# Mutating a minibinder against beta-hydroxyacyl-ACP dehydratase

The target is a beta-hydroxyacyl-ACP dehydratase from Nitrospirota.

Target sequence: METEFICYNRKGLEAILPHRGAALRKIDGALYNSIAPRTMVGVKEIGIDDPDLEGHFPGAPTYPGYAQDEFACLIAAALIPNIDKNLKYEPHVVQKNVRYKKNVVPGDTLTAEVRLLGRKGRFYIFSAEIKNQRSEIVAEYEKIVGAV

Starting binder sequence: MKIKTNKENLSEETLKELKKKFKEYKEKSKNGITLYFVDTPKPNKYAVFVFSDDGKAFAVIRDGDDLAALKV

This is the structural model for those sequences.
């Protein structure tokens, strides 16, 4: 029995997401594993020149929570085309429940693992975890809800 | 298993597998998407490469609940 991996860079993500340009800069790449069909993993290196670090904060750069949130939400959006090929509209986020557990700094490389928990009508419900290169949880999303 | 920074705690077998897959992955990428198959499926234990558009590459390594991306 074989396991299939689908790996995307930003150009590849344009085939499954409507986002372009600056919106996709929050992702360096993504991974879908067919044996775990309700999950998706995003990858992002936090470079010293990342626009989301600008002014946040002088002398102590930290990657802000809102950028972490968008990273996770983009991966959730990328997961849906792999499990629901008939969706006509991209879901938009209507609810997030997050805890930030560790600072994220330049040089960190993040994974966002997003899991589809279920679907109820027009709502998609996910959980997510963002981890650093040491596999430490930096942000934990009990719930991300997208609506179509 | 704890995944520590970079290659210090990677097994020699994992490193060898990553180097072989790095070549294969580069040759098989098309339009920013790469498909490949693992002959011996281990759903919670794997290492695969993800390339970004700007020349960066990451080894995504999973061992149970431990998951990390390491820049190559």
């Amino acid at each position: 029995m074989e396991t299939e991996f689908i790996c995307y860079n930003r150009k590849g993500l344009e085939a499954i997401l409507p986002h372009r340009g600056a919106a996709l800069r929050k992702i360096d790449g993504a991974l879908y594993n067919s044996i775990a069909p309700r999950t998706m993993v995003g990858v992002k290196e936090i470079g010293i020149d990342d626009p989301d670090l600008e002014g946040h904060f002088p002398g102590a750069p930290t990657y802000p929570g809102y950028a972490q949130d968008e990273f996770a939400c983009l991966i959730a959006a990328a997961l849906i085309p792999n499990i629901d090929k008939n969706l006509k509209y991209e879901p938009h986020v209507v609810q997030k429940n997050v805890r930030y557990k560790k600072n994220v700094v330049p040089g960190d490389t993040l994974t966002a693992e997003v899991r589809l928990l279920g679907r109820k009508g027009r709502f998609y419900i996910f959980s997510a975890e963002i981890k650093n290169q040491r596999s430490e949880i930096v942000a934990e999303y009990e719930k991300i809800v997208g609506a179509v | 298993m704890k995944i520590k920074t970079n290659k210090e705690n990677l097994s020699e077998e994992t490193l060898k597998e990553l180097k072989k897959k790095f070549k294969e992955y580069k040759e098989k990428s098309k339009n920013g998407i790469t498909l490949y198959f693992v002959d011996t499926p281990k759903p919670n234990k794997y290492a695969v490469f993800v390339f970004s558009d700007d020349g960066k590459a990451f080894a995504v390594i999973r061992d149970g609940d431990d998951l990390a991306a390491l820049k190559v």

All structures and effects on binding described here are computed predictions, not measurements.

## Variant 1: Y46M, L67A, L70Q

With Y46M, L67A and L70Q, the binder ranks far lower than the starting design, our reference until a variant outranks it. In the reference, binder Tyr46 lies against target Phe5, Leu67 against target Val41, Thr111 and Glu113, and Leu70 against target Gln133. The variant cannot be placed reliably, so its contacts are unknown. Lost nonpolar packing is a plausible cause, though no single mutation can be blamed.

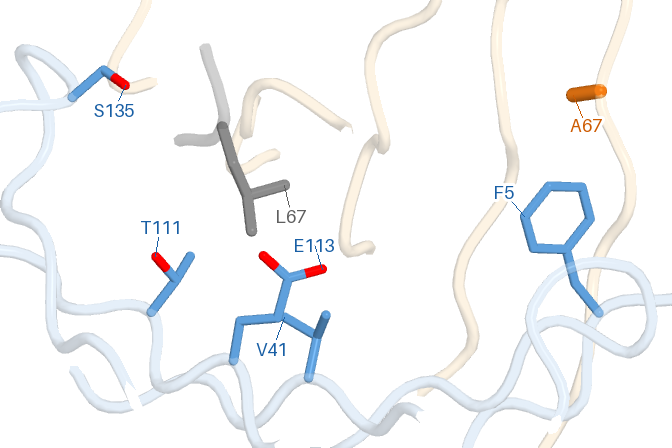
L67A overlaid on the reference pose near target Val41, Thr111 and Glu113, with the old side chain gray, the new one orange and target residues blue. Here and below, any dashes link polar atoms that lie close in one sampled model; the text goes by what most predictions agree on, which may be fewer bonds.

## Variant 2: G32A, V50A, S52I

G32A, V50A and S52I together also rank far lower. The binder's third strand originally sets Val50 against target Gly29 and Ser52 against target Asp28, while loop residue Gly32 has no stable contact. No trustworthy pose emerges afterward. Alanine may leave a gap over the target's glycine, isoleucine may crowd the aspartate, or the binder loop may need glycine's flexibility.

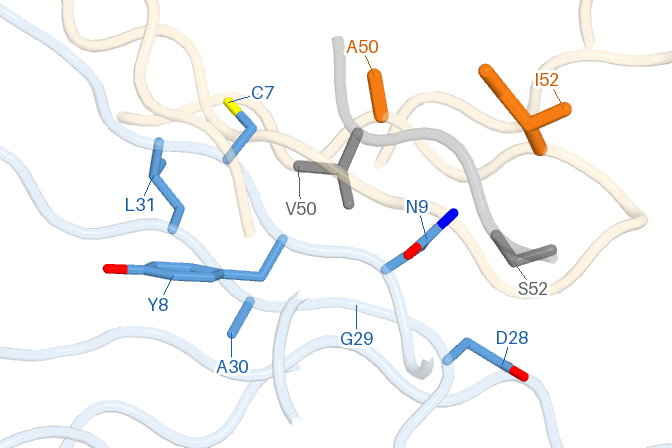
V50A and S52I overlaid on the reference pose near target Asp28, Gly29 and Leu31.

## Variant 3: P43H, D66L, A68S

Combining P43H, D66L and A68S puts the design far lower in rank. Beforehand, binder Pro43 rests on target Ile35, Ala68 meets target Gln133, and Asp66 only grazes target Ser135. The new arrangement is too uncertain to interpret, but replacing small nonpolar contacts with polar side chains may contribute, as may losing proline's restraint on its loop.

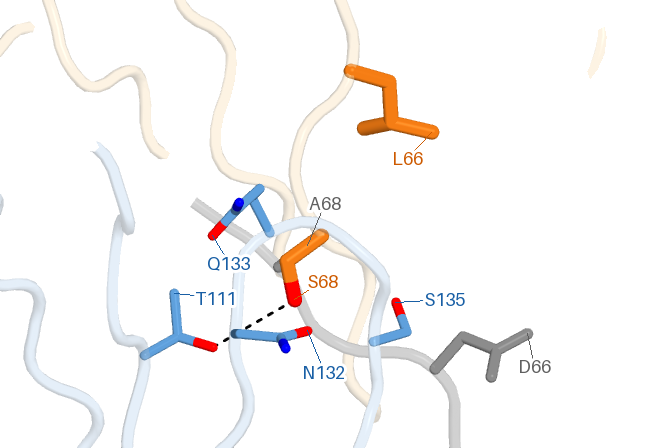
A68S and D66L beside target Thr111, Asn132, Gln133 and Ser135.

## Variant 4: L35M, D53E

L35M with D53E ranks about level, and the reference stays. On the binder's second strand, Met35 packs against target Ile6, where leucine only brushed target Phe5. In a binder loop, Glu53 keeps aspartate's hydrogen bonds to target Asn9 and the backbone of Arg10 and Lys11, and adds a salt bridge to Arg10. The added contacts bring no net gain, perhaps because longer, flexible side chains cost more to hold in place.

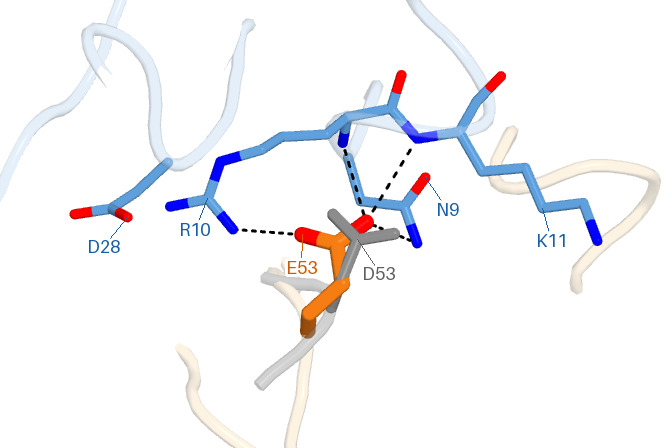
D53E with target Asn9, Arg10, Lys11 and Asp28.

## Variant 5: V38F, D53Y

The V38F and D53Y pair ranks lower. Binder Tyr53 leans on target Arg10 and Lys11 but loses aspartate's hydrogen bonds, and the pose shifts. Binder position 38 has no persistent contact before or after. Since glutamate was tolerated at 53, this site probably favors a carboxylate, a good partner for backbone NH groups, although V38F may share the cost.

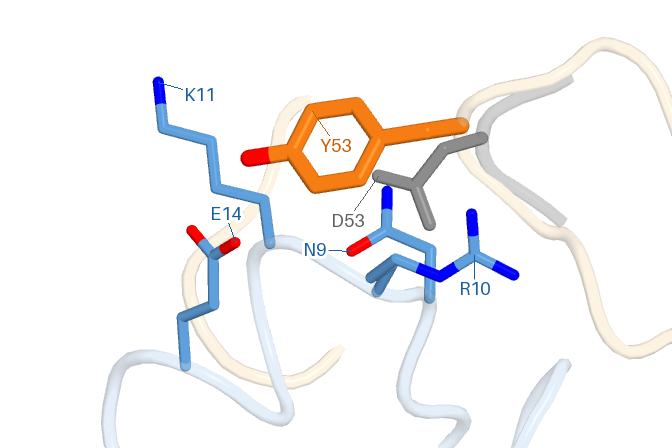
D53Y with target Asn9, Arg10, Lys11 and Glu14.

## Variant 6: F37N, V48R, A68L

F37N, V48R and A68L leave the rank essentially unchanged and are not kept. Binder Asn37 gains contact with target Glu2, and Leu68 reaches target Ser135 as well as Gln133. Binder Arg48 retains valine's packing against target Phe5 and Leu31, possibly because arginine's hydrocarbon stem can stand in for a nonpolar side chain.

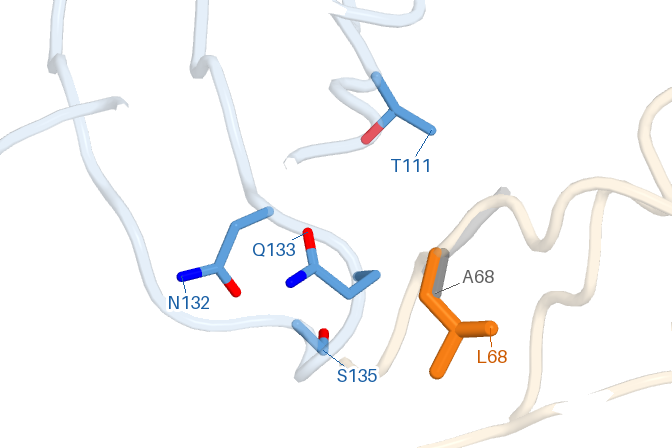
A68L near target Thr111, Asn132, Gln133 and Ser135.

## Variant 7: L35M, V50I, F58Q

The variant carrying L35M, V50I and F58Q ranks far lower. In the reference, binder Phe58 on the fourth strand spans target Asp28, Val43, Glu45 and Thr109; the variant has no dependable pose. L35M was tolerated in variant 4, so suspicion falls on losing that broad aromatic face, or on binder Ile50 crowding target Gly29.

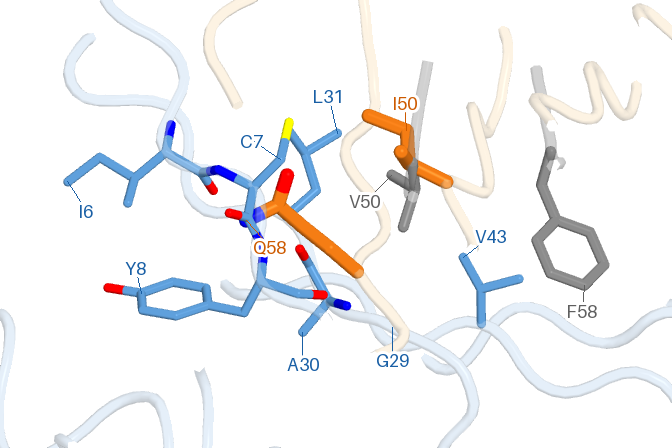
F58Q and V50I overlaid on the reference pose near target Gly29, Leu31 and Val43.

## Variant 8: L35K, D65N

L35K with D65N ranks higher and becomes the reference. Binder Lys35 skims target Ile6 in addition to Phe5, loop residue Asn65 preserves a backbone hydrogen bond with target Lys131, and binder Asp53 loses its hydrogen bond to target Asn9. These contacts do not explain the gain. Both mutations make the binder more positive, which might suit the target's acidic N-terminal strand.

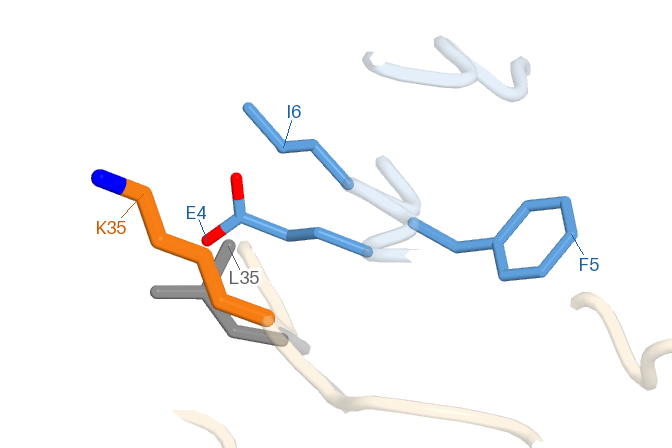
L35K alongside target Glu4, Phe5 and Ile6.

## Variant 9: F37K, T40I

Adding F37K and T40I ranks higher again, and both carry forward. Binder Ile40 keeps the backbone hydrogen bond with target Met1 but trades threonine's other hydrogen bonds, to target Met1 and Thr3, for packing on Thr3. Binder Lys37 touches target Glu2, whereas phenylalanine in the reference touched Glu2 and Glu4. Elsewhere, binder Ser29 gains a backbone hydrogen bond with target Asn9. A strand-favoring isoleucine and a positive charge near glutamates could both help, though no salt bridge appears at 37.

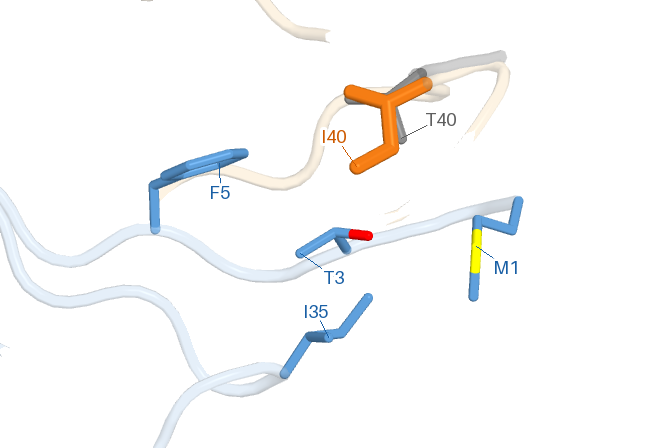
T40I with target Met1, Thr3, Phe5 and Ile35.

## Variant 10: V50A, A68G

V50A and A68G rank lower than the new reference. Binder Ala50 contacts target Leu31 instead of Gly29, while Gly68 gives up target Gln133 and merely grazes Thr111 and Asn132. Binder Ser29, Tyr36 and Leu70 also lose their respective contacts with target Asn9, Cys7 and Gln133. Trimming these side chains seems to loosen the fit across the sheet.

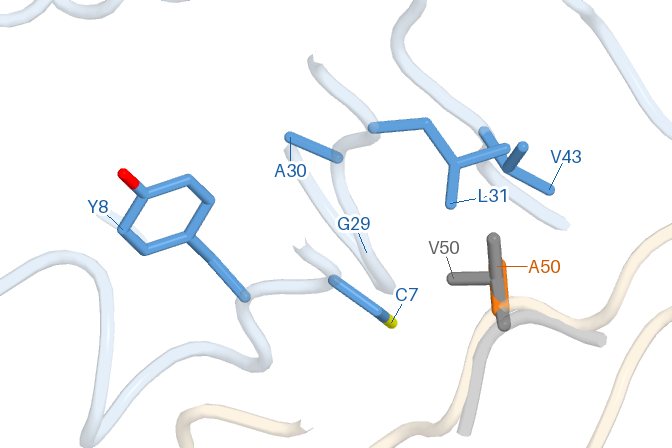
V50A among target Cys7, Gly29, Leu31 and Val43.

## Variant 11: E12L, K26Y, N31D

E12L, K26Y and N31D rank about even with the reference, which stands. Binder positions 12 and 26, in the first helix, make no lasting target contact before or after. Loop residue 31 stays at the fringe of target Lys11. An unchanged rank fits such peripheral mutations, although binder Leu70 loses contact with target Gln133.

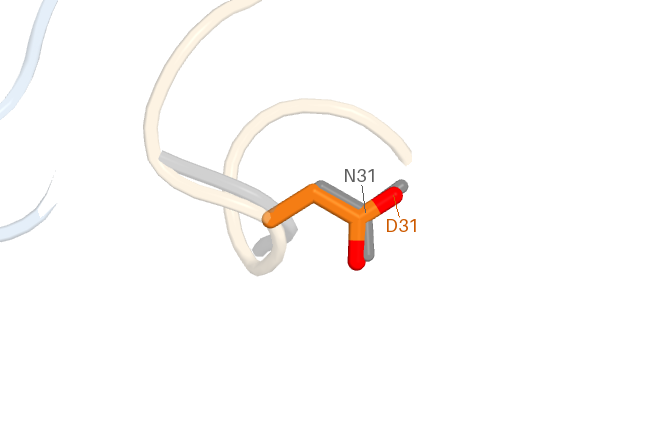
N31D, with no target residue near enough to draw.

## Variant 12: V38A, R62S

V38A plus R62S ranks far lower. Binder Val38 by now pairs its backbone with target Thr3 and touches target Phe5, and alanine retains both interactions. Binder Ser62, however, loses arginine's salt bridge to target Glu113. Binder Leu67 also leaves Glu113, and the backbone hydrogen bonds of binder Ser29 and Asn65 to the target disappear. Losing the charge pair is the likelier cause, though it is not tested alone.

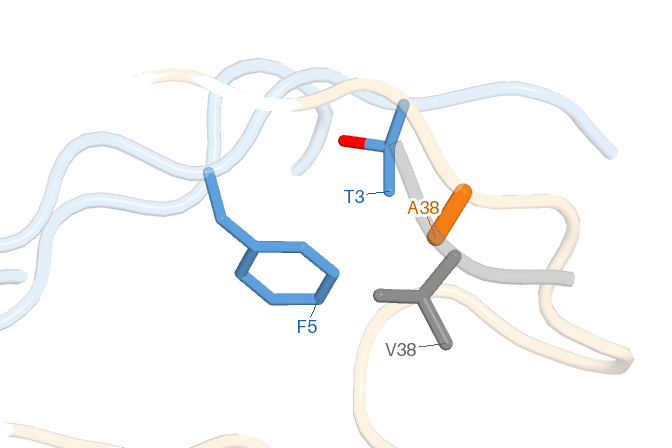
V38A beside target Thr3 and Phe5.

## Variant 13: K37I, Y46E

With K37I and Y46E, the design ranks lower. Binder Ile37 still meets target Glu2 and Glu46 still meets target Phe5, but binder Pro43 comes away from target Met1 and Ile35. A carboxylate is probably a poorer neighbor for phenylalanine than an aromatic ring is, and both mutations make the binder more negative near an acidic strand.

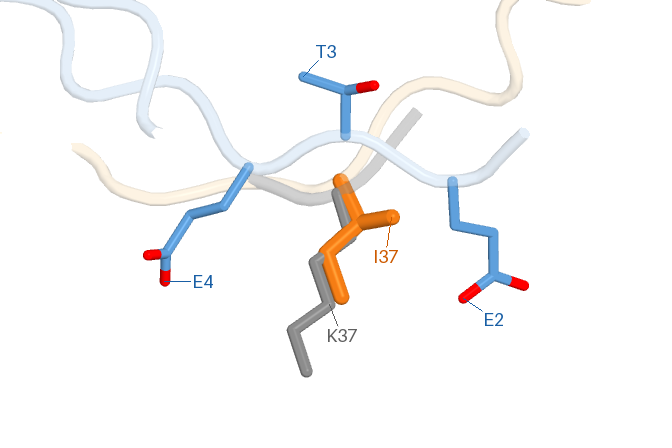
K37I next to target Glu2, Thr3 and Glu4.

## Variant 14: N6Y, D66Y

N6Y and D66Y make no appreciable difference in rank and are left behind. Binder Tyr6 loses asparagine's packing and hydrogen bond with target Arg134, while Tyr66 lies against target Ser135 as aspartate did. The Arg134 contact appears dispensable, unless the two mutations offset each other.

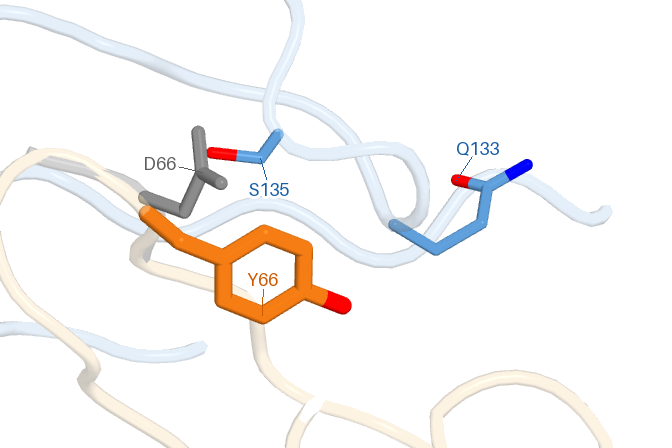
D66Y near target Gln133 and Ser135.

## Variant 15: S11T, K26Y, N31D

S11T, K26Y and N31D together rank higher, giving a new reference. Binder Tyr26 hydrogen-bonds to target Asn9, which lysine did not, while binder Ser29 loses its bond there. Binder residue 31 goes from brushing target Lys11 to pairing backbones with target Gly12.

These bonds may explain the gain, yet the same K26Y and N31D form neither in variant 11, where E12L accompanies them instead of S11T. Neither binder position 11 nor 12 steadily touches the target, so the contacts leave that difference unexplained.

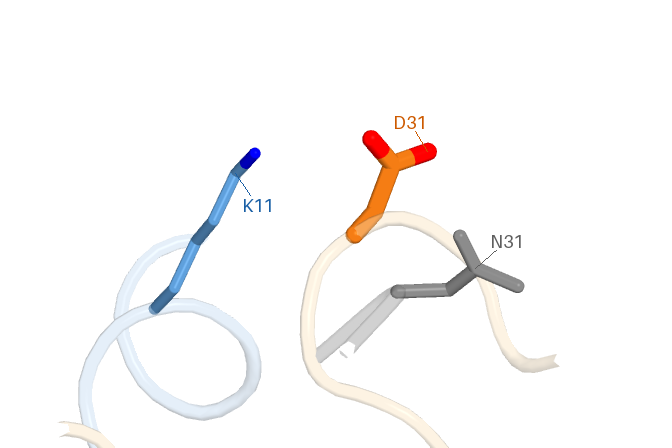
N31D beside target Lys11.

## Variant 16: I40S, L67D

I40S combined with L67D ranks far lower. Binder Ser40 keeps its backbone bond to target Met1 but loses packing on Met1 and Thr3, and binder Pro43 also leaves Met1. Binder Asp67 abandons leucine's packing on target Val41, Thr111 and Glu113 and brings negative charge close to Glu113. Its new salt bridge to target Lys131 apparently cannot repay these costs.

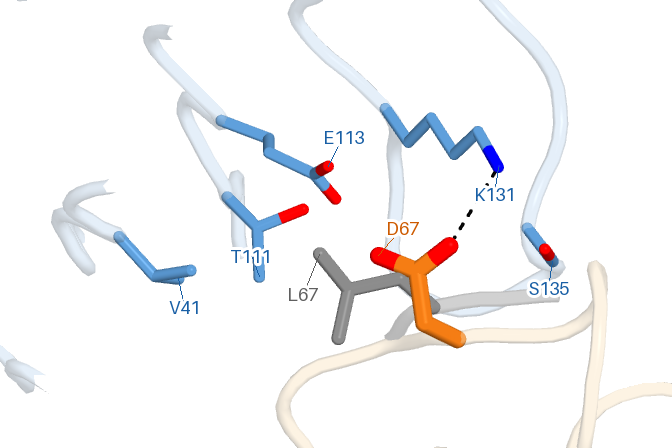
L67D among target Val41, Thr111, Glu113, Lys131 and Ser135.

## The final design

Variant 15 is the best overall and ranks far higher than the start. It carries S11T, K26Y, N31D, L35K, F37K, T40I and D65N.

Final binder sequence: MKIKTNKENLTEETLKELKKKFKEYYEKSKDGITKYKVDIPKPNKYAVFVFSDDGKAFAVIRDGNDLAALKV

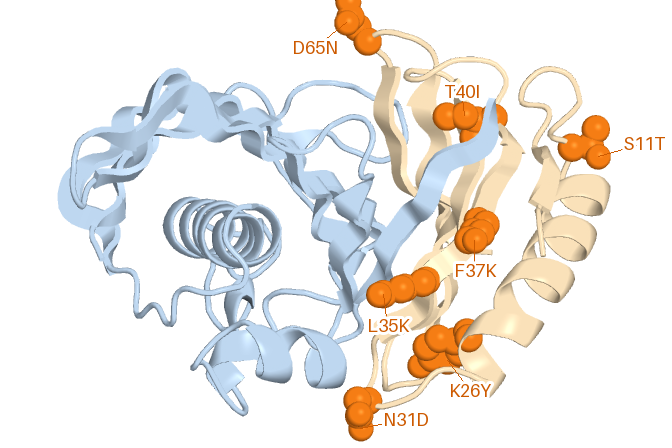
The final complex, with the target pale blue, the binder pale orange and side chains that differ from the start as orange spheres.

## What this target wants from a binder

Every variant changes several residues, so preferences at single positions are inferences. The predictions favor a binder whose second strand pairs with the target's N-terminal strand: in the confidently modelled final interface, binder Thr34, Tyr36, Val38 and Ile40 make backbone hydrogen bonds with target Cys7, Phe5, Thr3 and Met1. Lysines at binder positions 35 and 37 and isoleucine at 40 appear to suit this edge. Binder Tyr26 and Asp31 can extend the hydrogen bonding to target Asn9 and Gly12, depending on the surrounding sequence.

Across the sheet, the predictions favor well-fitted nonpolar side chains: an aromatic at binder position 46 against target Phe5, valine at 50 over target Gly29, phenylalanine at 58 over target Val43, and leucine at 67 on target Val41 and Thr111. Around these, they favor arginine at binder position 62 for target Glu113, and a carboxylate at 53 for the backbone of target Arg10 and Lys11.

The changes to avoid are shrinking those packing residues or making them polar, removing the arginine, and placing acidic groups against target Phe5 or Glu113. Added contacts alone, even salt bridges, do not guarantee better predicted binding.